The starting design is a 72-residue minibinder that rests its first and third helices against the target, an SMc04008-like domain-containing protein.

Target sequence: MTNPIPEQSQTEIEAAAFRRLVQHLREHTEVQNLDLMNLAGFCRNCLSKWYRAEAGERGFELSDPDAREIIYGMPYEEWKSRYQKGPKQDHK

Starting design: LKEIRRFKRRAIRAVREGSVRKLRILRRELRRFKRNLVRELRRRGMFREAREAKIFLSSMLDLVEDYIEQYQ

Computed backbone of the complex, before any changes:
Amino acid sequence: MTNPIPEQSQTEIEAAAFRRLVQHLREHTEVQNLDLMNLAGFCRNCLSKWYRAEAGERGFELSDPDAREIIYGMPYEEWKSRYQKGPKQDHK
Amino acid sequence: LKEIRRFKRRAIRAVREGSVRKLRILRRELRRFKRNLVRELRRRGMFREAREAKIFLSSMLDLVEDYIEQYQ
């Protein structure tokens, strides 16, 4: 590891940065999951599945819907009905 | 992987067109590809790669299935 910050502090920093990322995505509901998948190879659902997997590695069992709610800040079905649209017509 | 890139493009196109037929074909192919790839990676002992492929392909399938339900 080349990071000079102590490991415990690195963990806390990474968690805070992750929370900021999640909050950013919650605030930018116009950004479609399909566009994220095409552009970056992950989307909000990937974040939820990563979160669930890491929790499971540590002995915490989360259901898929619960993990999605953690990422989206609301039940996924609600988010989908309110915000999910087709991909943007002009994307890179 | 070439297959991953093709799936992404096909998904974008099928959703733009509103084509349930293309989405159903894509769903079938993604299910098969996911099953085969994860099985092969696990057989080779590549467990991290298998987990990551499963997560990605499951997320793609979630989106494809959502759009199928939306358009039918």

The binder's first helix lies over target Leu34, Met37, Asn38 and Pro87. Its third runs from target Glu54, past Lys49, to Lys80 and the loop around Lys85. Every structure and outcome here is a prediction, with no affinity measurement behind it. Each design edits the incumbent, the best binder so far.

What follows from Lys8 to Leu, Arg24 to Ile and Ser58 to Asp? Lys8 lies against target Met37, Ser58 against target Lys49, and Arg24 makes no lasting contact.

Prediction: The design ranks higher and becomes the incumbent, carrying all three edits forward. Leu8 reaches target Met37 and Asn38, Asp58 stays against Lys49, and Ile24 remains off the interface. A nonpolar neighbor for methionine and an acid near lysine both plausibly help, but their shares cannot be separated.

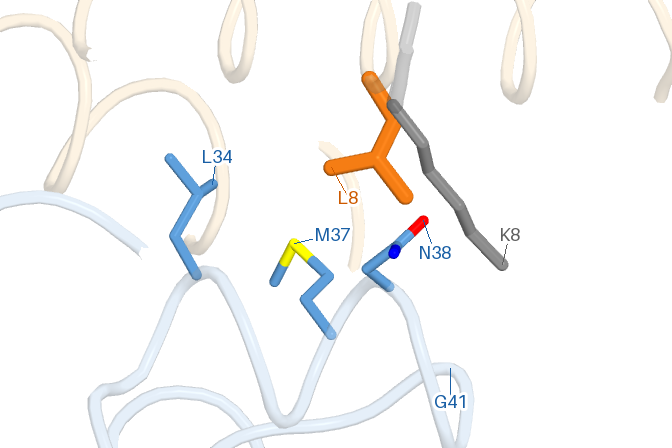
Lys8 to Leu beside target Met37 and Asn38, with the old side chain gray, the new one orange and target residues blue. Here and below, any dashes link polar atoms that lie close in one sampled model; a bond that most other predictions lack is treated as absent in the text.

How do Arg5 to Lys, Arg16 to Ala and Tyr71 to Leu fare? Only Arg16 has steady contacts, touching target Pro87 and hydrogen bonding to the Lys88 backbone.

Prediction: The edits are tolerated, leaving the ranking about level and the incumbent in place. Ala16 and Leu71 only graze target Pro87, and Lys5 has no steady partner. The lost hydrogen bond seems dispensable.

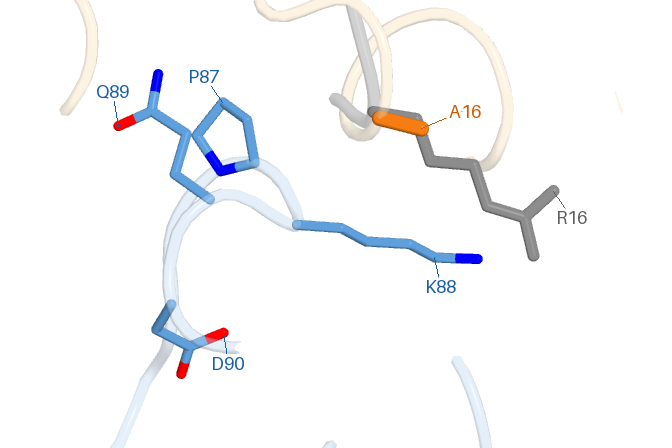
Arg16 to Ala near target Pro87 and Lys88.

What about Leu8 to Lys, Asp62 to Ser and Asp66 to Ala? Leu8 touches target Met37 and Asn38. Asp62 forms salt bridges with target Lys49 and Arg68, while Asp66 pairs with target Lys80 and hydrogen bonds to Tyr76.

Prediction: This design falls far behind. Ser62 hydrogen bonds to target Arg68, Ala66 scarcely reaches its neighbors, and Lys8 contacts Met37 but not Asn38. The missing salt bridges are a likely cost, confounded with the loss of leucine.

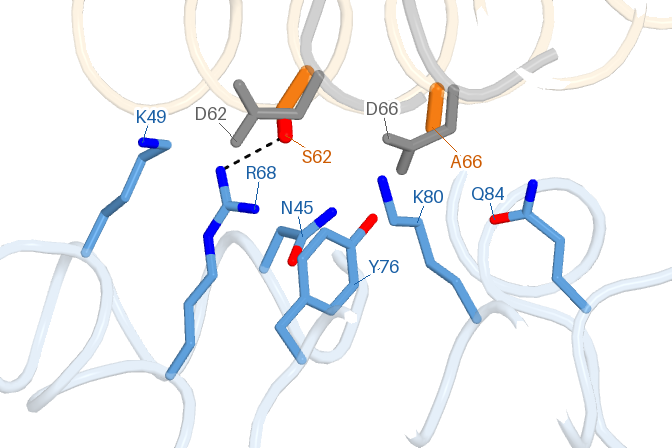
Asp66 to Ala and Asp62 to Ser near target Lys49, Arg68, Tyr76 and Lys80.

Where do Leu8 to Glu, Asp62 to Asn and Leu63 to Val lead? Leu8 sits against target Met37 and Asn38, Asp62 pairs with target Lys49 and Arg68, and Leu63 touches target Asn33 and Leu34.

Prediction: The result is far inferior by the score. Glu8 only brushes the target, neutral Asn62 makes just a hydrogen bond to Lys49, and the shorter Val63 loses Asn33. Weaker packing and lost charge pairing could both contribute.

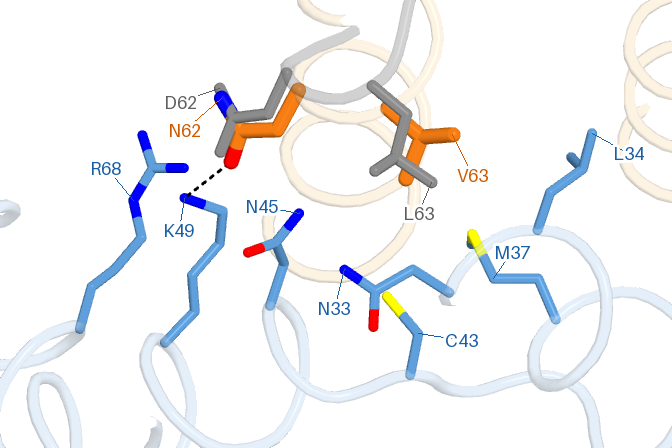
Leu63 to Val and Asp62 to Asn near target Asn33, Leu34, Lys49 and Arg68.

How does a design with Ile55 to Val, Phe56 to Trp and Asp66 to Glu compare? Ile55 rests on target Lys49 and Trp50, Phe56 on target Met37 and Gly41, and Asp66 engages target Tyr76 and Lys80.

Prediction: It ranks lower. Val55 adds target Cys46, Trp56 hydrogen bonds to the Gly41 backbone, and Glu66 moves its salt bridge from Lys80 to Arg68. The contacts offer no clear explanation.

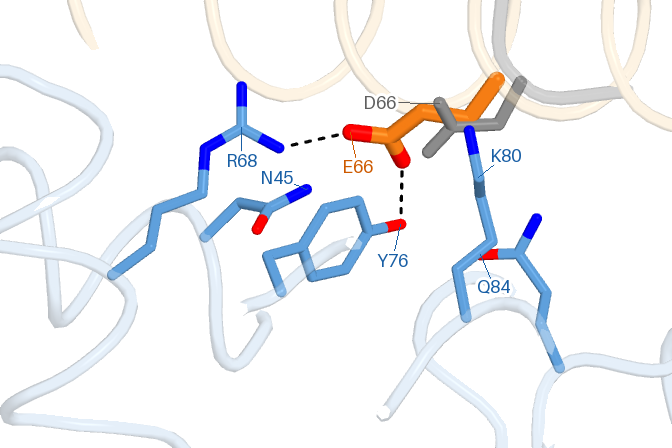
Asp66 to Glu among target Arg68, Tyr76 and Lys80.

What does Gln70 to Ala do? The glutamine only skims target Gln84.

Prediction: The ranking hardly moves, and the incumbent stays. Ala70 has no lasting contact, suggesting that this position contributes little.

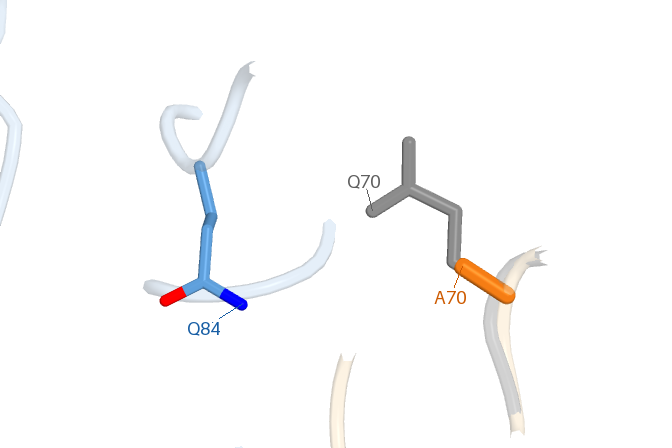
Gln70 to Ala near target Gln84.

What comes of Ile12 to Leu, Val15 to Gly and Ser59 to Gly? Ile12 and Val15 cover target Leu34 and Pro87, with Ile12 also meeting Asn38. Ser59 touches target Asn45 and hydrogen bonds to the Cys46 backbone.

Prediction: Together they are predicted to be severely damaging. Leu12 keeps the same partners, but both glycines are left with only glancing contact. Glycine removes packing surface and tends to destabilize helices, and either effect could matter.

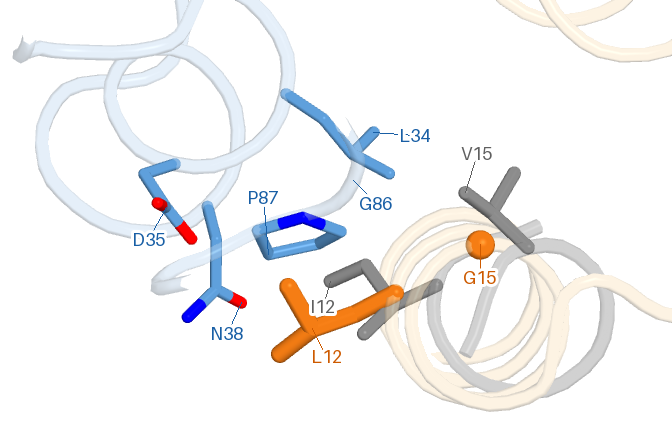
Ile12 to Leu and Val15 to Gly near target Leu34, Asn38 and Pro87.

How about Ala11 to Trp, Arg16 to Glu and Leu63 to Tyr? Ala11 grazes target Leu34, Arg16 meets target Pro87 and Lys88, and Leu63 touches target Asn33 and Leu34.

Prediction: The design ranks far lower. Trp11 reaches target Leu34 and Met37, Glu16 loses contact, and Tyr63 retains only Asn33. Binder Glu69 also loses a salt bridge to target Lys80. Two large rings around Leu34 may crowd the interface, though neither is tested alone.

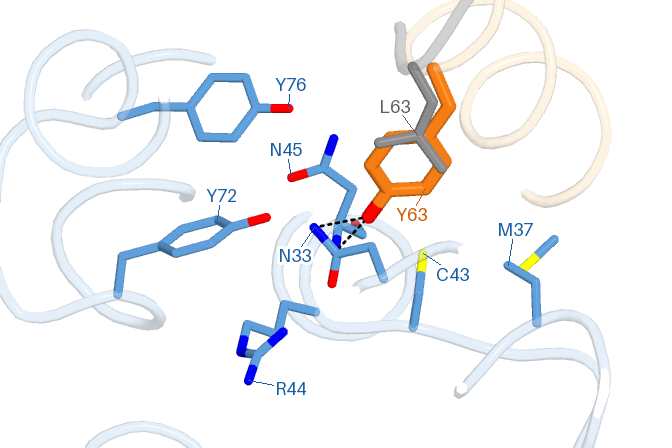
Leu63 to Tyr near target Asn33, Cys43 and Asn45.

What is the effect of Tyr67 to Leu? The tyrosine lies along target Gln84, Lys85 and Gly86, hydrogen bonding to the Lys85 backbone.

Prediction: This edit alone puts the design far behind. Leu67 touches target Pro87 instead, and binder Leu8, Ile12 and Arg16 each lose contact with a partner. Tyrosine's ring and hydrogen bond probably anchor this loop in a way leucine cannot.

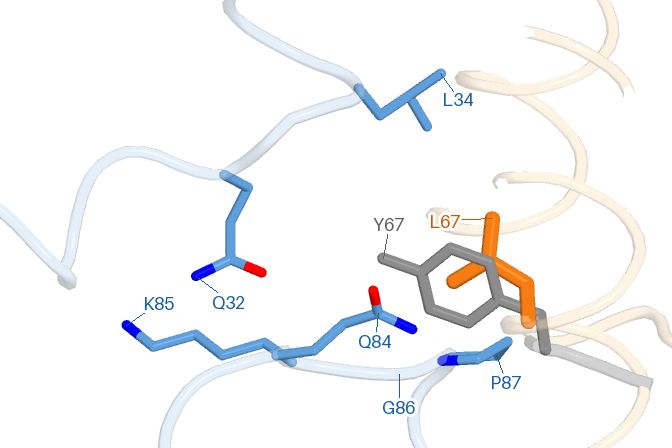
Tyr67 to Leu beside target Gln84, Lys85, Gly86 and Pro87.

What happens with Arg51 to Trp, Ser59 to Met and Glu69 to Thr? Arg51 brushes target Glu57, Ser59 sits against target Asn45 and Cys46, and Glu69 pairs with target Lys80.

Prediction: The combination is far inferior by the score. The binder cannot be placed reliably, so its new contacts are unknown. Methionine may be too large for the serine's site, but the other edits could equally be responsible.

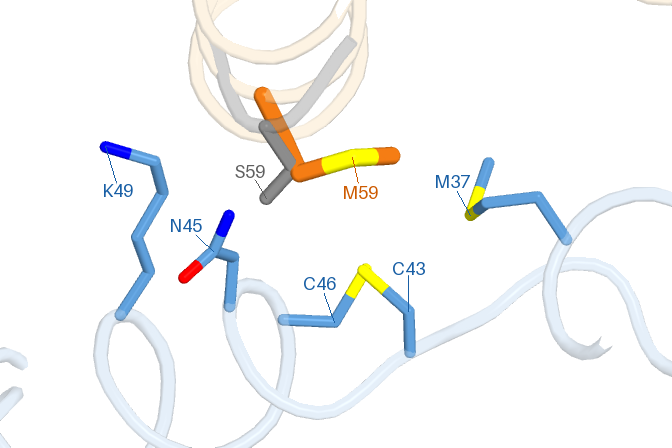
Ser59 to Met near target Asn45 and Cys46.

How does Ile55 to Phe compare? The isoleucine leans on target Lys49 and Trp50.

Prediction: Phenylalanine ranks lower despite touching the same residues. The contacts do not explain this, although a rigid ring may fit less comfortably.

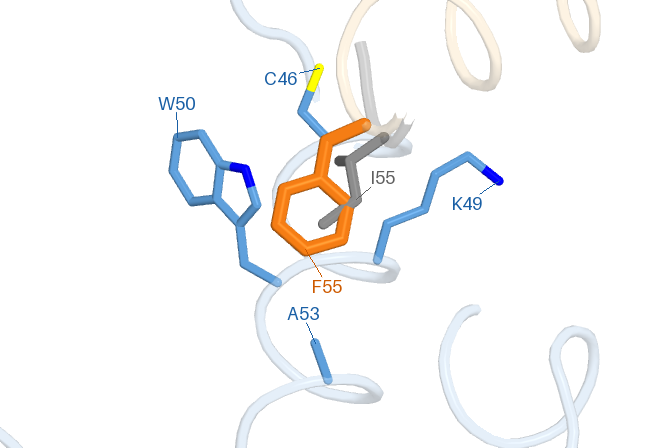
Ile55 to Phe beside target Lys49 and Trp50.

What follows from Leu63 to His? The leucine contacts target Asn33 and Leu34.

Prediction: The edit is predicted to be advantageous and joins the incumbent. His63 keeps both partners and adds target Cys43 and Asn45. Binder Asp62 gains a hydrogen bond to target Asn45, while binder Ser59 and Met60 lose some packing. A compact polar ring seems to suit this partly polar site.

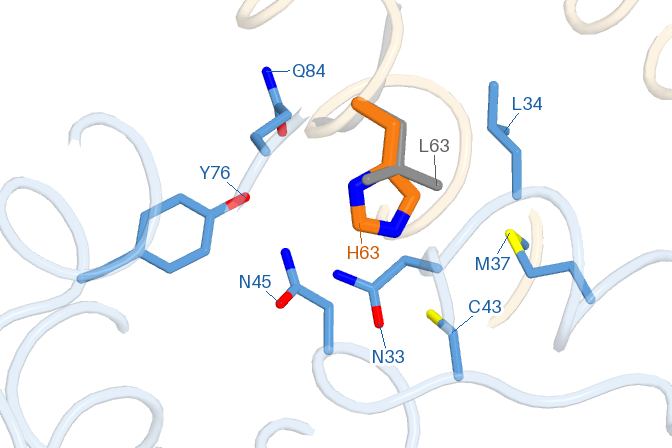
Leu63 to His among target Asn33, Leu34, Cys43 and Asn45.

What about Ser59 to Ala? The serine touches target Asn45 and hydrogen bonds to the Cys46 backbone.

Prediction: Alanine is tolerated, ranking about level, so the incumbent keeps serine. Ala59 fits against both target residues without the hydrogen bond, suggesting that a small side chain is enough.

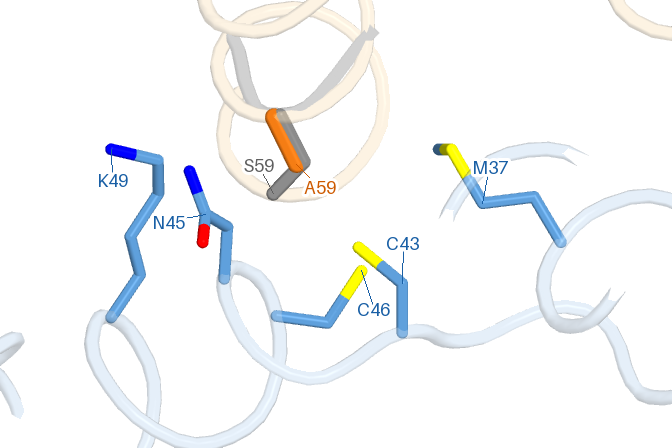
Ser59 to Ala beside target Asn45 and Cys46.

How does Leu8 to Ile fare? The leucine rests against target Met37 and Asn38.

Prediction: Isoleucine comes out behind. It keeps both partners, but binder Asp62 loses its hydrogen bond to target Asn45. Branching closer to the backbone may shift how the binder sits.

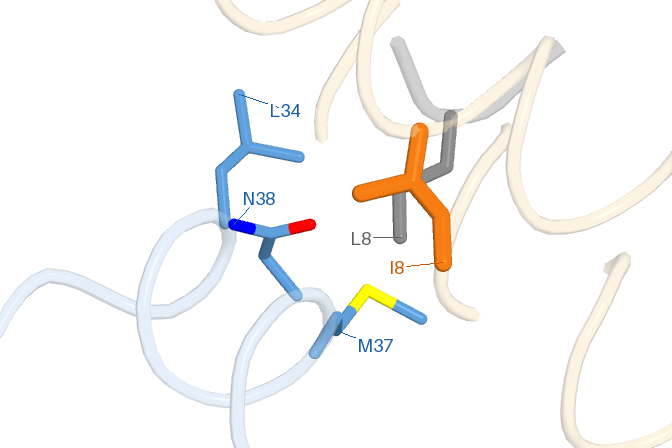
Leu8 to Ile near target Met37 and Asn38.

What does Leu8 to Glu do by itself, at that same contact with target Met37 and Asn38?

Prediction: It is predicted to be highly damaging. Glu8 hydrogen bonds to the target's Asn38 backbone but leaves Met37, and binder Ser59, Asp62 and His63 all lose target Asn45. A charged group is probably a poor substitute for nonpolar packing here.

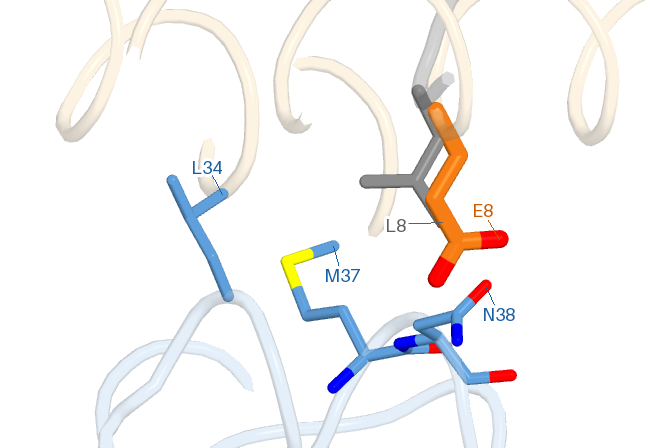
Leu8 to Glu near target Met37 and Asn38.

And Leu8 to Met, again replacing the leucine against target Met37 and Asn38?

Prediction: Methionine ranks lower. It retains both partners, while binder Ser59 loses target Asn45. Leucine's shape seems to matter beyond its nonpolar character, though the contacts do not show how.

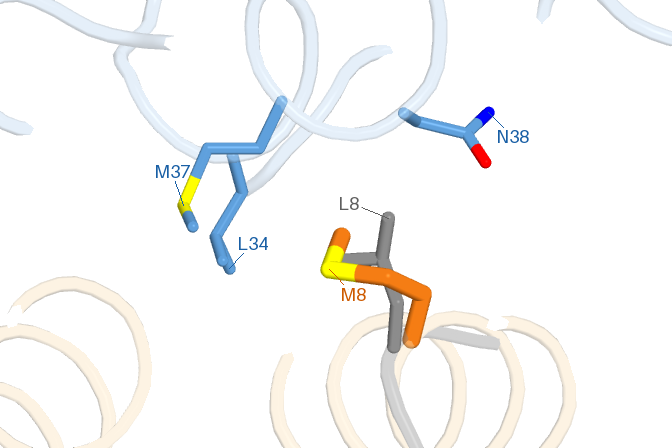
Leu8 to Met near target Met37 and Asn38.

The best design overall carries Lys8 to Leu, Arg24 to Ile, Ser58 to Asp and Leu63 to His. It ranks far above the start, with a confidently predicted interface.

Final design: LKEIRRFLRRAIRAVREGSVRKLIILRRELRRFKRNLVRELRRRGMFREAREAKIFLDSMLDHVEDYIEQYQ

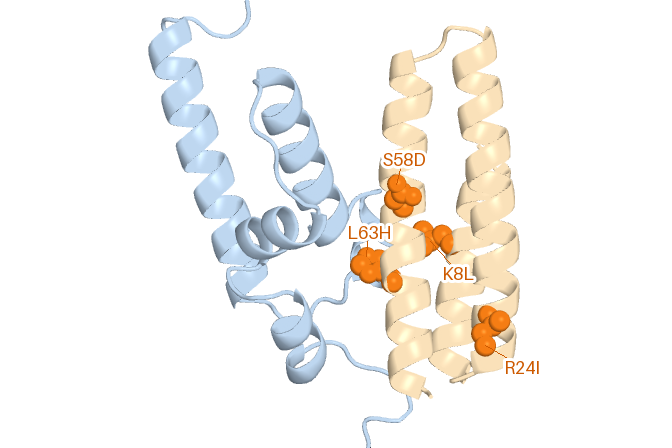
The final complex, with the target pale blue, the binder pale orange and side chains that differ from the start as orange spheres.

Against this target, the predictions favor nonpolar cover over its Leu34 and Met37, supplied by binder Leu8, Ile12, Val15 and Phe56. Single edits support leucine at binder position 8, isoleucine at 55 against target Lys49 and Trp50, histidine at 63 beside target Cys43 and Asn45, and tyrosine at 67 along the target's Lys85 loop. Binder position 59 accepts serine or alanine. Aspartates at 58, 62 and 66, facing target Lys49 and Lys80, also appear favored, though only combined edits test them. Binder positions 5, 16, 70 and 71 seem more forgiving.

The predictions argue against glutamate, isoleucine or methionine at binder position 8, phenylalanine at 55 and leucine at 67. Less certainly, they discourage glycine in the contacting helices, bulky side chains at 11 and 59, tyrosine at 63, and removing the charges at 62 and 66.